The target was a bacterial HEPN domain-containing protein.

Target sequence: MRPIDKNLAEWKSSLCGSVDVGGLYSRNAIAHKWKAPFRSLTLREIVAWRTQDLLEQSLLLYDTNHLLGARILLRSAFETVSVLIYINQLTRKVLSGKLDFHEFSEKTSILLLGSRDSSTMHKAINIVTVIEKCDARYPGLKDLYASLSESAHPNYEGTCIGYSVVDRKNYITTFSNRWKALYSKSHIQNIELCTTVFYSEYNEEWPDAFEDLELWITQNDDKLEATK

Starting nanobody, numbered sequentially: DVQLQESGGGSVQAGGSLTLSCTASGLLIAYLPVGWYRQAPGKERELIATIRVSGRAKYKDSVQGRFIITRDNTGDNTKSTVTLQMNRLKPEDTAVYYCNTERILLGEETWGQGTRVTVSS

Modelled complex:
Amino acid sequence: MRPIDKNLAEWKSSLCGSVDVGGLYSRNAIAHKWKAPFRSLTLREIVAWRTQDLLEQSLLLYDTNHLLGARILLRSAFETVSVLIYINQLTRKVLSGKLDFHEFSEKTSILLLGSRDSSTMHKAINIVTVIEKCDARYPGLKDLYASLSESAHPNYEGTCIGYSVVDRKNYITTFSNRWKALYSKSHIQNIELCTTVFYSEYNEEWPDAFEDLELWITQNDDKLEATK
Amino acid sequence: DVQLQESGGGSVQAGGSLTLSCTASGLLIAYLPVGWYRQAPGKERELIATIRVSGRAKYKDSVQGRFIITRDNTGDNTKSTVTLQMNRLKPEDTAVYYCNTERILLGEETWGQGTRVTVSS
């Protein structure tokens, strides 16, 4: 059994099945009268479920020699983890006074409920931009995402390279599925990178940021009510 | 797969300072938290400082306020450097110092030879 097989199975067995809203109020009644902490917690757990699901399927497609599909799902997994990175970044901006709490709260609502058409999406941050900003923390993430994006789009280079080889001496173009030969060596390592980013943001950054946010809200509740 | 190289040890008088470096090769290690450990003769290896990829640090009480762990990911994307600035060194800081990652979801870790620090009174 590969280490990644064990890691994904353990992740799956640890997935949170429910959130106790009454427990949040008991933990901090002032902080949890505001909806943003609940939305952050909900998004954290949704990211955990969705990322595990995508990585398991990406690995299955890899194991059955479907590298294009495996790469498309891996790209989606990195986009999903970036939502958690984004929540952690926004939380730290609130704590440092660089982002208004009510604006933060609106962003959490949009991320959680974003199937609604709304003219209020003016300040939504592009997930591609978030991944680019994460490169300072996770070096190489930007380049990896760009590579996965080239595979995922039916662009000229991605389609021609993935399915053809030109023999210029004999004036012959040969068509074949080349995705396994191009990308099979790195795929497992890239799944491991995604799990590593998730682990850090889920187990380390989010819990500290959430606790700090609860305290901050308690200390600022009067101002938050006044500016509601 | 994971290669960590410690450097910067040496001999110093009590009250002096030393800077240790931990250089990692490989993209995966750049995504992992790194800890500094030390092992004095006849004692168990102990974790004394950790730094997350975010730059957030934690310290053992015995070194809090004297040691500073920092992380620089701004260089080559295949390389990561973690630094331990040790100030106001005491004879009880004498040990072999190791850097390593936590054993987490992604596999086994191995220890290097470390870098020796000797603090004389």

All structures here were modeled, so every effect on binding is a prediction rather than a measurement.

The first mutant combined S54D in the nanobody's CDR2 with L106I in CDR3. S54 had hydrogen-bonded to target E205, and L106 had rested against target E192. Predicted binding went down sharply, and no reliable pose emerged. Aspartate may have been repelled by E205, though the two replacements were not tested separately.

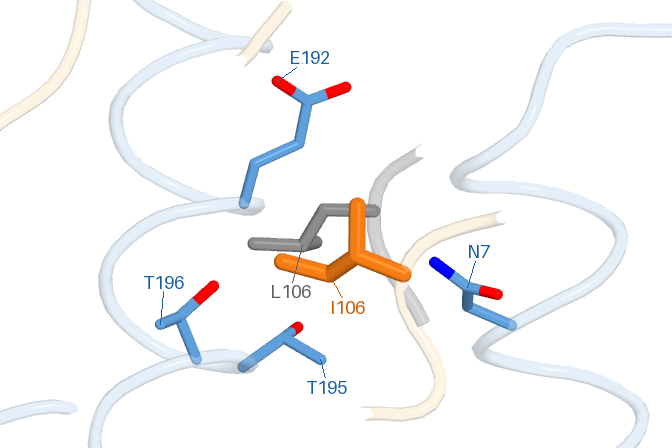
L106I near target E192, T195 and T196, with the old side chain gray, the new one orange and target residues blue. Here and below, any dashes link polar atoms that lie close in one sampled model; the text goes by what most predictions agree on, which may be fewer bonds.

L27F, A30T and L32I all fell in CDR1. L27 had touched target L193 and L32 target T196, while A30 had no stable partner. Predicted affinity stood far below that of the incumbent, still the starting design. The model could not place this mutant confidently, so contacts offered no explanation.

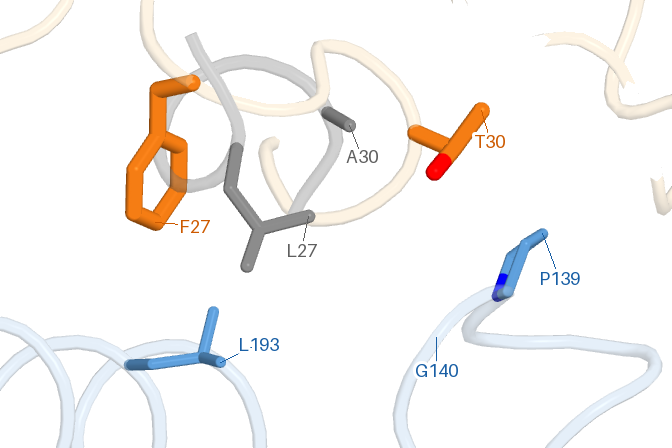
L27F and A30T with target P139, G140 and L193.

L28V and Y31N also changed CDR1. L28 had leaned on target L193. Y31 had packed against target Y138, P139, L193 and V197 and hydrogen-bonded to the backbone of Y138, P139 and L141. The modeled interaction lost much of its strength, and no dependable pose remained. A small polar asparagine probably suited that largely nonpolar patch poorly.

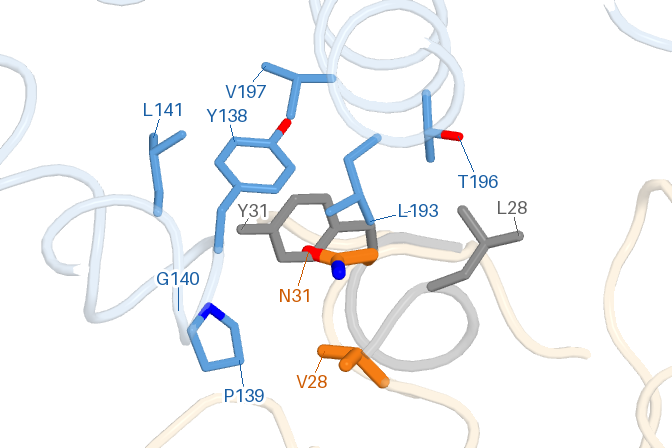
Y31N and L28V, laid onto the earlier pose, with target Y138, P139, L193 and V197.

Next came P33K in CDR1 and R52L in CDR2. P33 had grazed target E204. R52 had contacted E204, hydrogen-bonding to its backbone, and formed salt bridges with target E205 and D208. The pair was predicted to enhance binding and became the incumbent. K33 now formed a salt bridge with E204, L52 lay against all three acidic residues, and binder Y31, V53 and S54 gained hydrogen bonds involving backbone atoms. Moving the positive charge may have let the loops seat better.

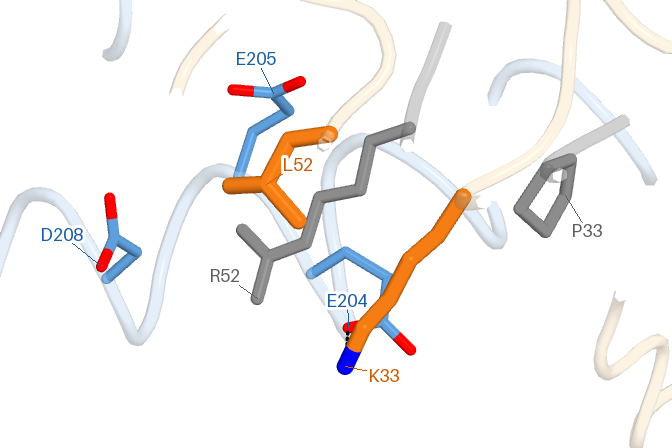
R52L and P33K with target E204, E205 and D208.

L32E in CDR1 was tried with L105K and L106F in CDR3. L105 had packed against target Y199, L106 had brushed target T195 and T196, and L32 had lain beside T196. With these in place, predicted binding fell. K105 kept Y199 and F106 reached target E192, but E32 hardly met T196, and binder Y31 lost its hydrogen bond to target S200. Putting charges where leucines had packed may have been costly.

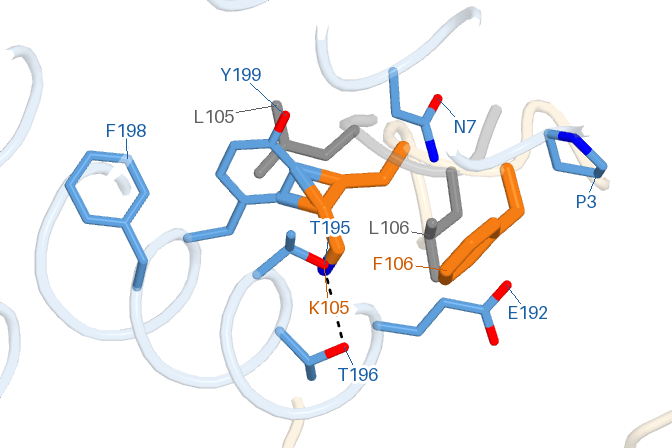
L106F and L105K with target E192, T195, T196 and Y199.

Another mutant carried V53P in CDR2 with I104P and L105V in CDR3. V53 had touched target R137, Y138 and E205, and L105 target Y199; I104 had no steady contact. The computed strength of binding grew, making this the incumbent. P53 retained R137 and Y138, P104 took over Y199, and V105 nestled among target P3, I4, N7, E192 and T195. Binder R56 gained a salt bridge to E205. The broader CDR3 contact plausibly outweighed what CDR1 lost at target T196 and S200.

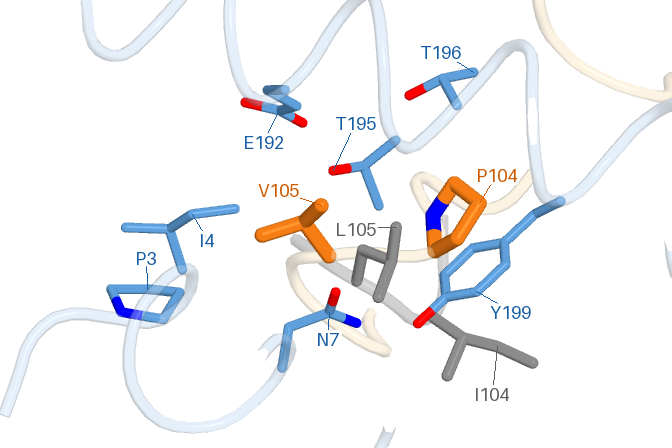
L105V and I104P, with the old binder laid onto the new pose, near target P3, I4, N7, E192 and Y199.

I29V in CDR1 and E102F in CDR3 replaced two residues with no lasting target contact. Predicted binding went up, and both were carried forward. V29 still had no partner, whereas F102 packed against target Y199. Trading a carboxylate for an aromatic ring near an acidic helix was the likelier cause, although it was not isolated.

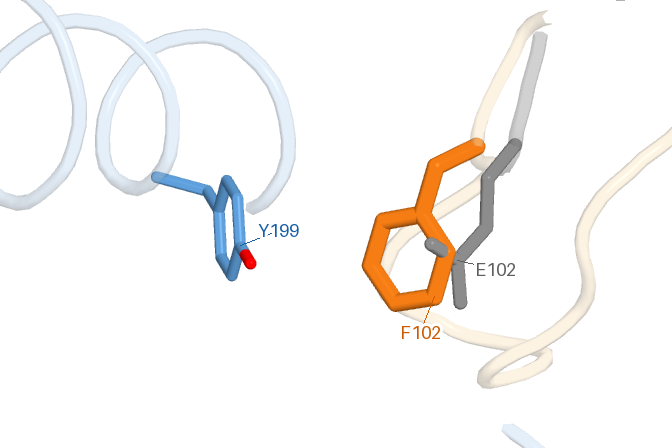
E102F with target Y199.

A30G and Y31V returned to CDR1. A30 had touched target P139, and Y31 still occupied its nonpolar patch, hydrogen-bonded to the backbone of target Y138 and P139. Predicted affinity stood about level with the incumbent's, and neither replacement was kept. G30 lost contact, while V31 gave up the hydrogen bonds but packed against target Y138, L193, T196 and V197. Nonpolar packing therefore seemed more important here than those bonds.

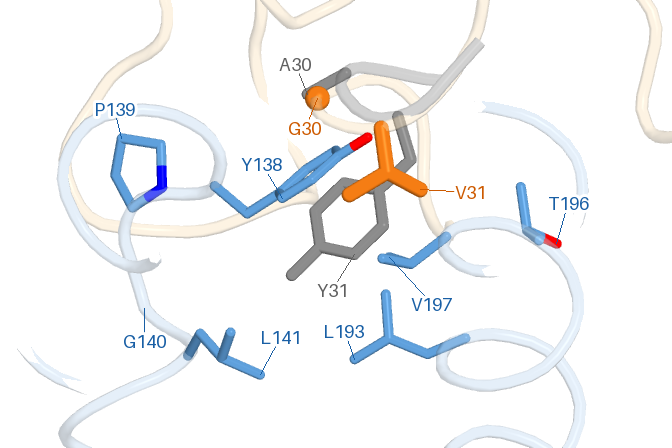
Y31V and A30G with target Y138, P139, L193 and V197.

K33Y, P53S and V105Y changed one residue in each CDR. K33 had paired with target E204, P53 had rested on target R137 and Y138, and V105 had bridged the target's N-terminal helix and its E192 region. The modeled interaction weakened greatly. Y33 and S53 only skimmed the target, and Y105 kept just E192. A lost salt bridge, thinner packing and an oversized ring could each have contributed.

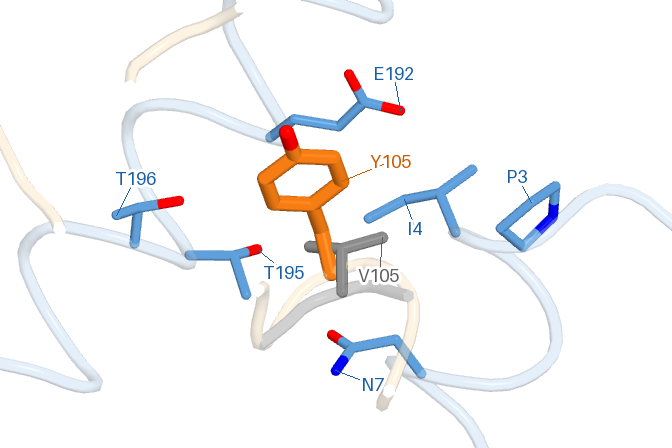
V105Y with target P3, I4, N7, E192 and T195.

L28S in CDR1 accompanied R103D in CDR3. L28 had packed against target E192 and L193, and R103 had formed a salt bridge with E192. The pair was predicted to reduce binding. S28 scarcely reached L193, and D103 had no stable contact. Serine was probably too small, and aspartate wrongly charged for a neighboring glutamate.

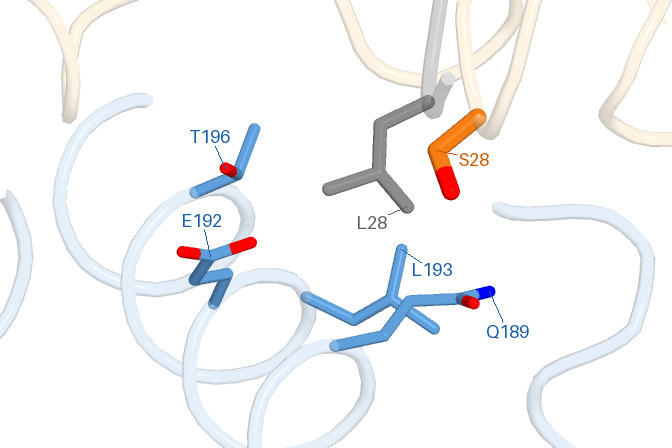
L28S with target Q189, E192 and L193.

L32R and V34I were both in CDR1, where L32 had only grazed target T196 and V34 had no regular partner. With them in place, predicted binding fell steeply. Neither new residue held a contact, and the salt bridges from binder R56 and R103 disappeared. Direct contacts at the replaced positions did not explain this; the loop may have shifted.

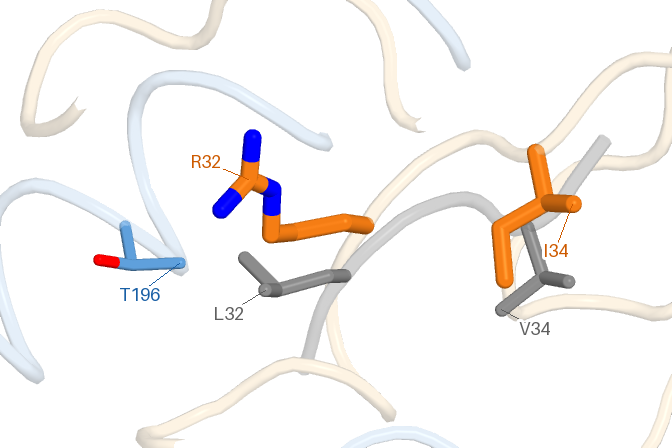
L32R and V34I with target T196.

Y31Q in CDR1 was paired with F102M in CDR3. Y31 had sat among target Y138, P139, L193 and V197, and F102 against target Y199. The computed strength of binding shrank drastically, with no trustworthy pose. As with asparagine, a polar amide at position 31 probably fitted badly, though F102M may have shared the blame.

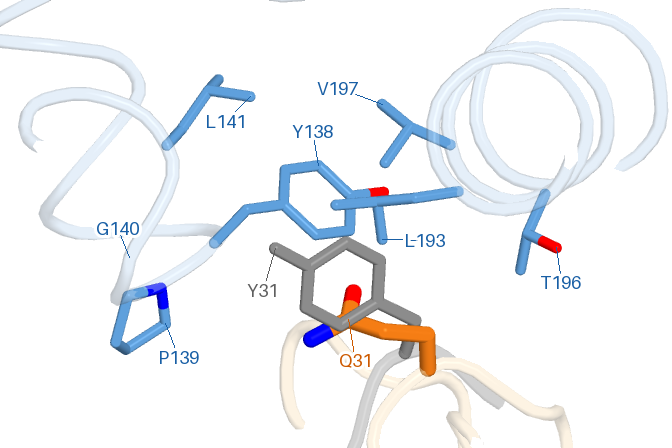
Y31Q with target Y138, P139, L193 and V197.

P53L and R56D both lay in CDR2. P53 had contacted target R137 and Y138, while R56 had paired with target E205 despite lying against the like-charged target R92. Predicted binding went far down. L53 now touched Y138 and target P139, and D56 paired with R137 but sat near E205. Binder A30 and Y31 lost their packing on P139, suggesting that leucine crowded them, perhaps alongside repulsion between the two acids.

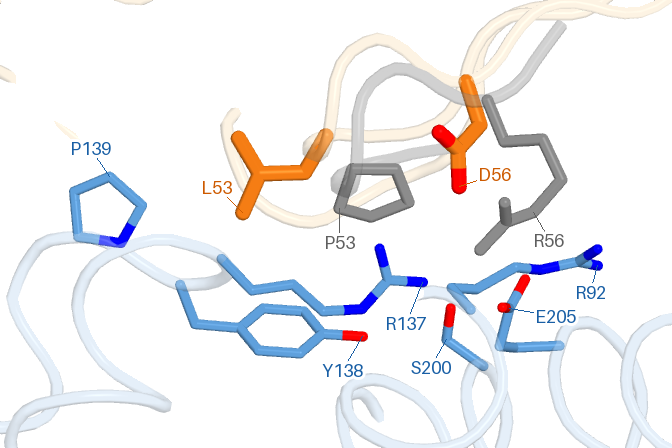
P53L and R56D with target R92, R137, Y138, P139 and E205.

F102Y and P104Y replaced two CDR3 residues that had packed against target Y199. Predicted affinity stood roughly level with that of the incumbent, which was retained. Y102 lost steady contact, while Y104 covered Y199 and target T196, so the changes may have offset each other.

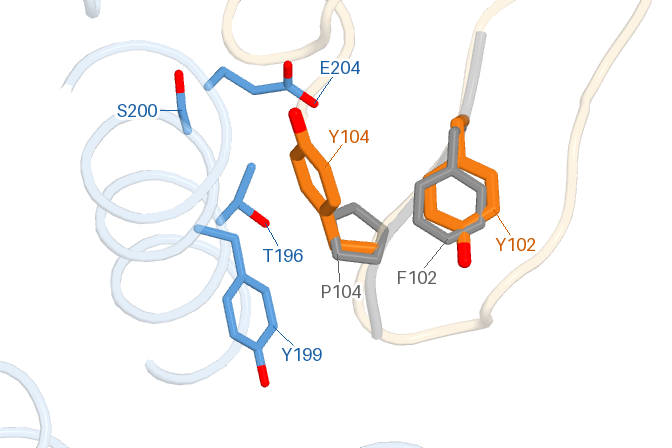
P104Y and F102Y with target T196 and Y199.

The best design carried I29V, P33K, R52L, V53P, E102F, I104P and L105V. It had a confidently modeled interface and was predicted to bind far better than the starting nanobody.

Its sequence: DVQLQESGGGSVQAGGSLTLSCTASGLLVAYLKVGWYRQAPGKERELIATILPSGRAKYKDSVQGRFIITRDNTGDNTKSTVTLQMNRLKPEDTAVYYCNTFRPVLGEETWGQGTRVTVSS

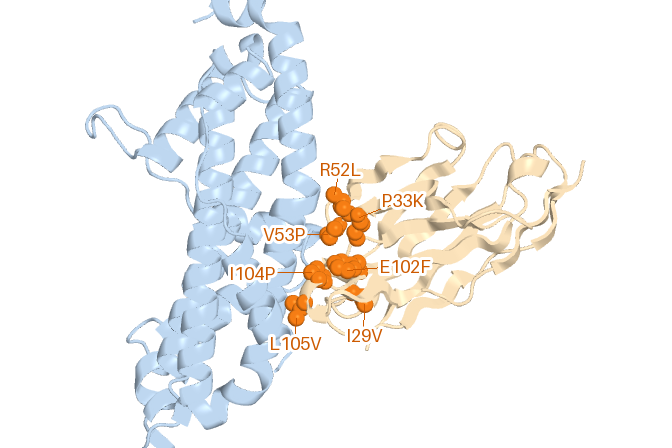
The final complex, with the target pale blue, the binder pale orange and side chains that differ from the start as orange spheres.

Because replacements came in groups, single-position preferences remained inferences. The predictions favored nonpolar packing on the target's Y138, P139, L193 and V197 patch, with tyrosine or valine at binder position 31 and leucine at 28. They favored compact residues at 53 and 105, proline against target R137 and Y138 and valine beside the N-terminal helix, and rings at 102 and 104 to cover target Y199. The target's E204, E205 and E192 suited positive partners at 33, 56 and 103, although leucine could replace arginine at 52 when K33 was present. The models argued against acids at binder positions 54, 56 and 103, polar amides at 31, charges at 32, and bulky residues at 53 or 105.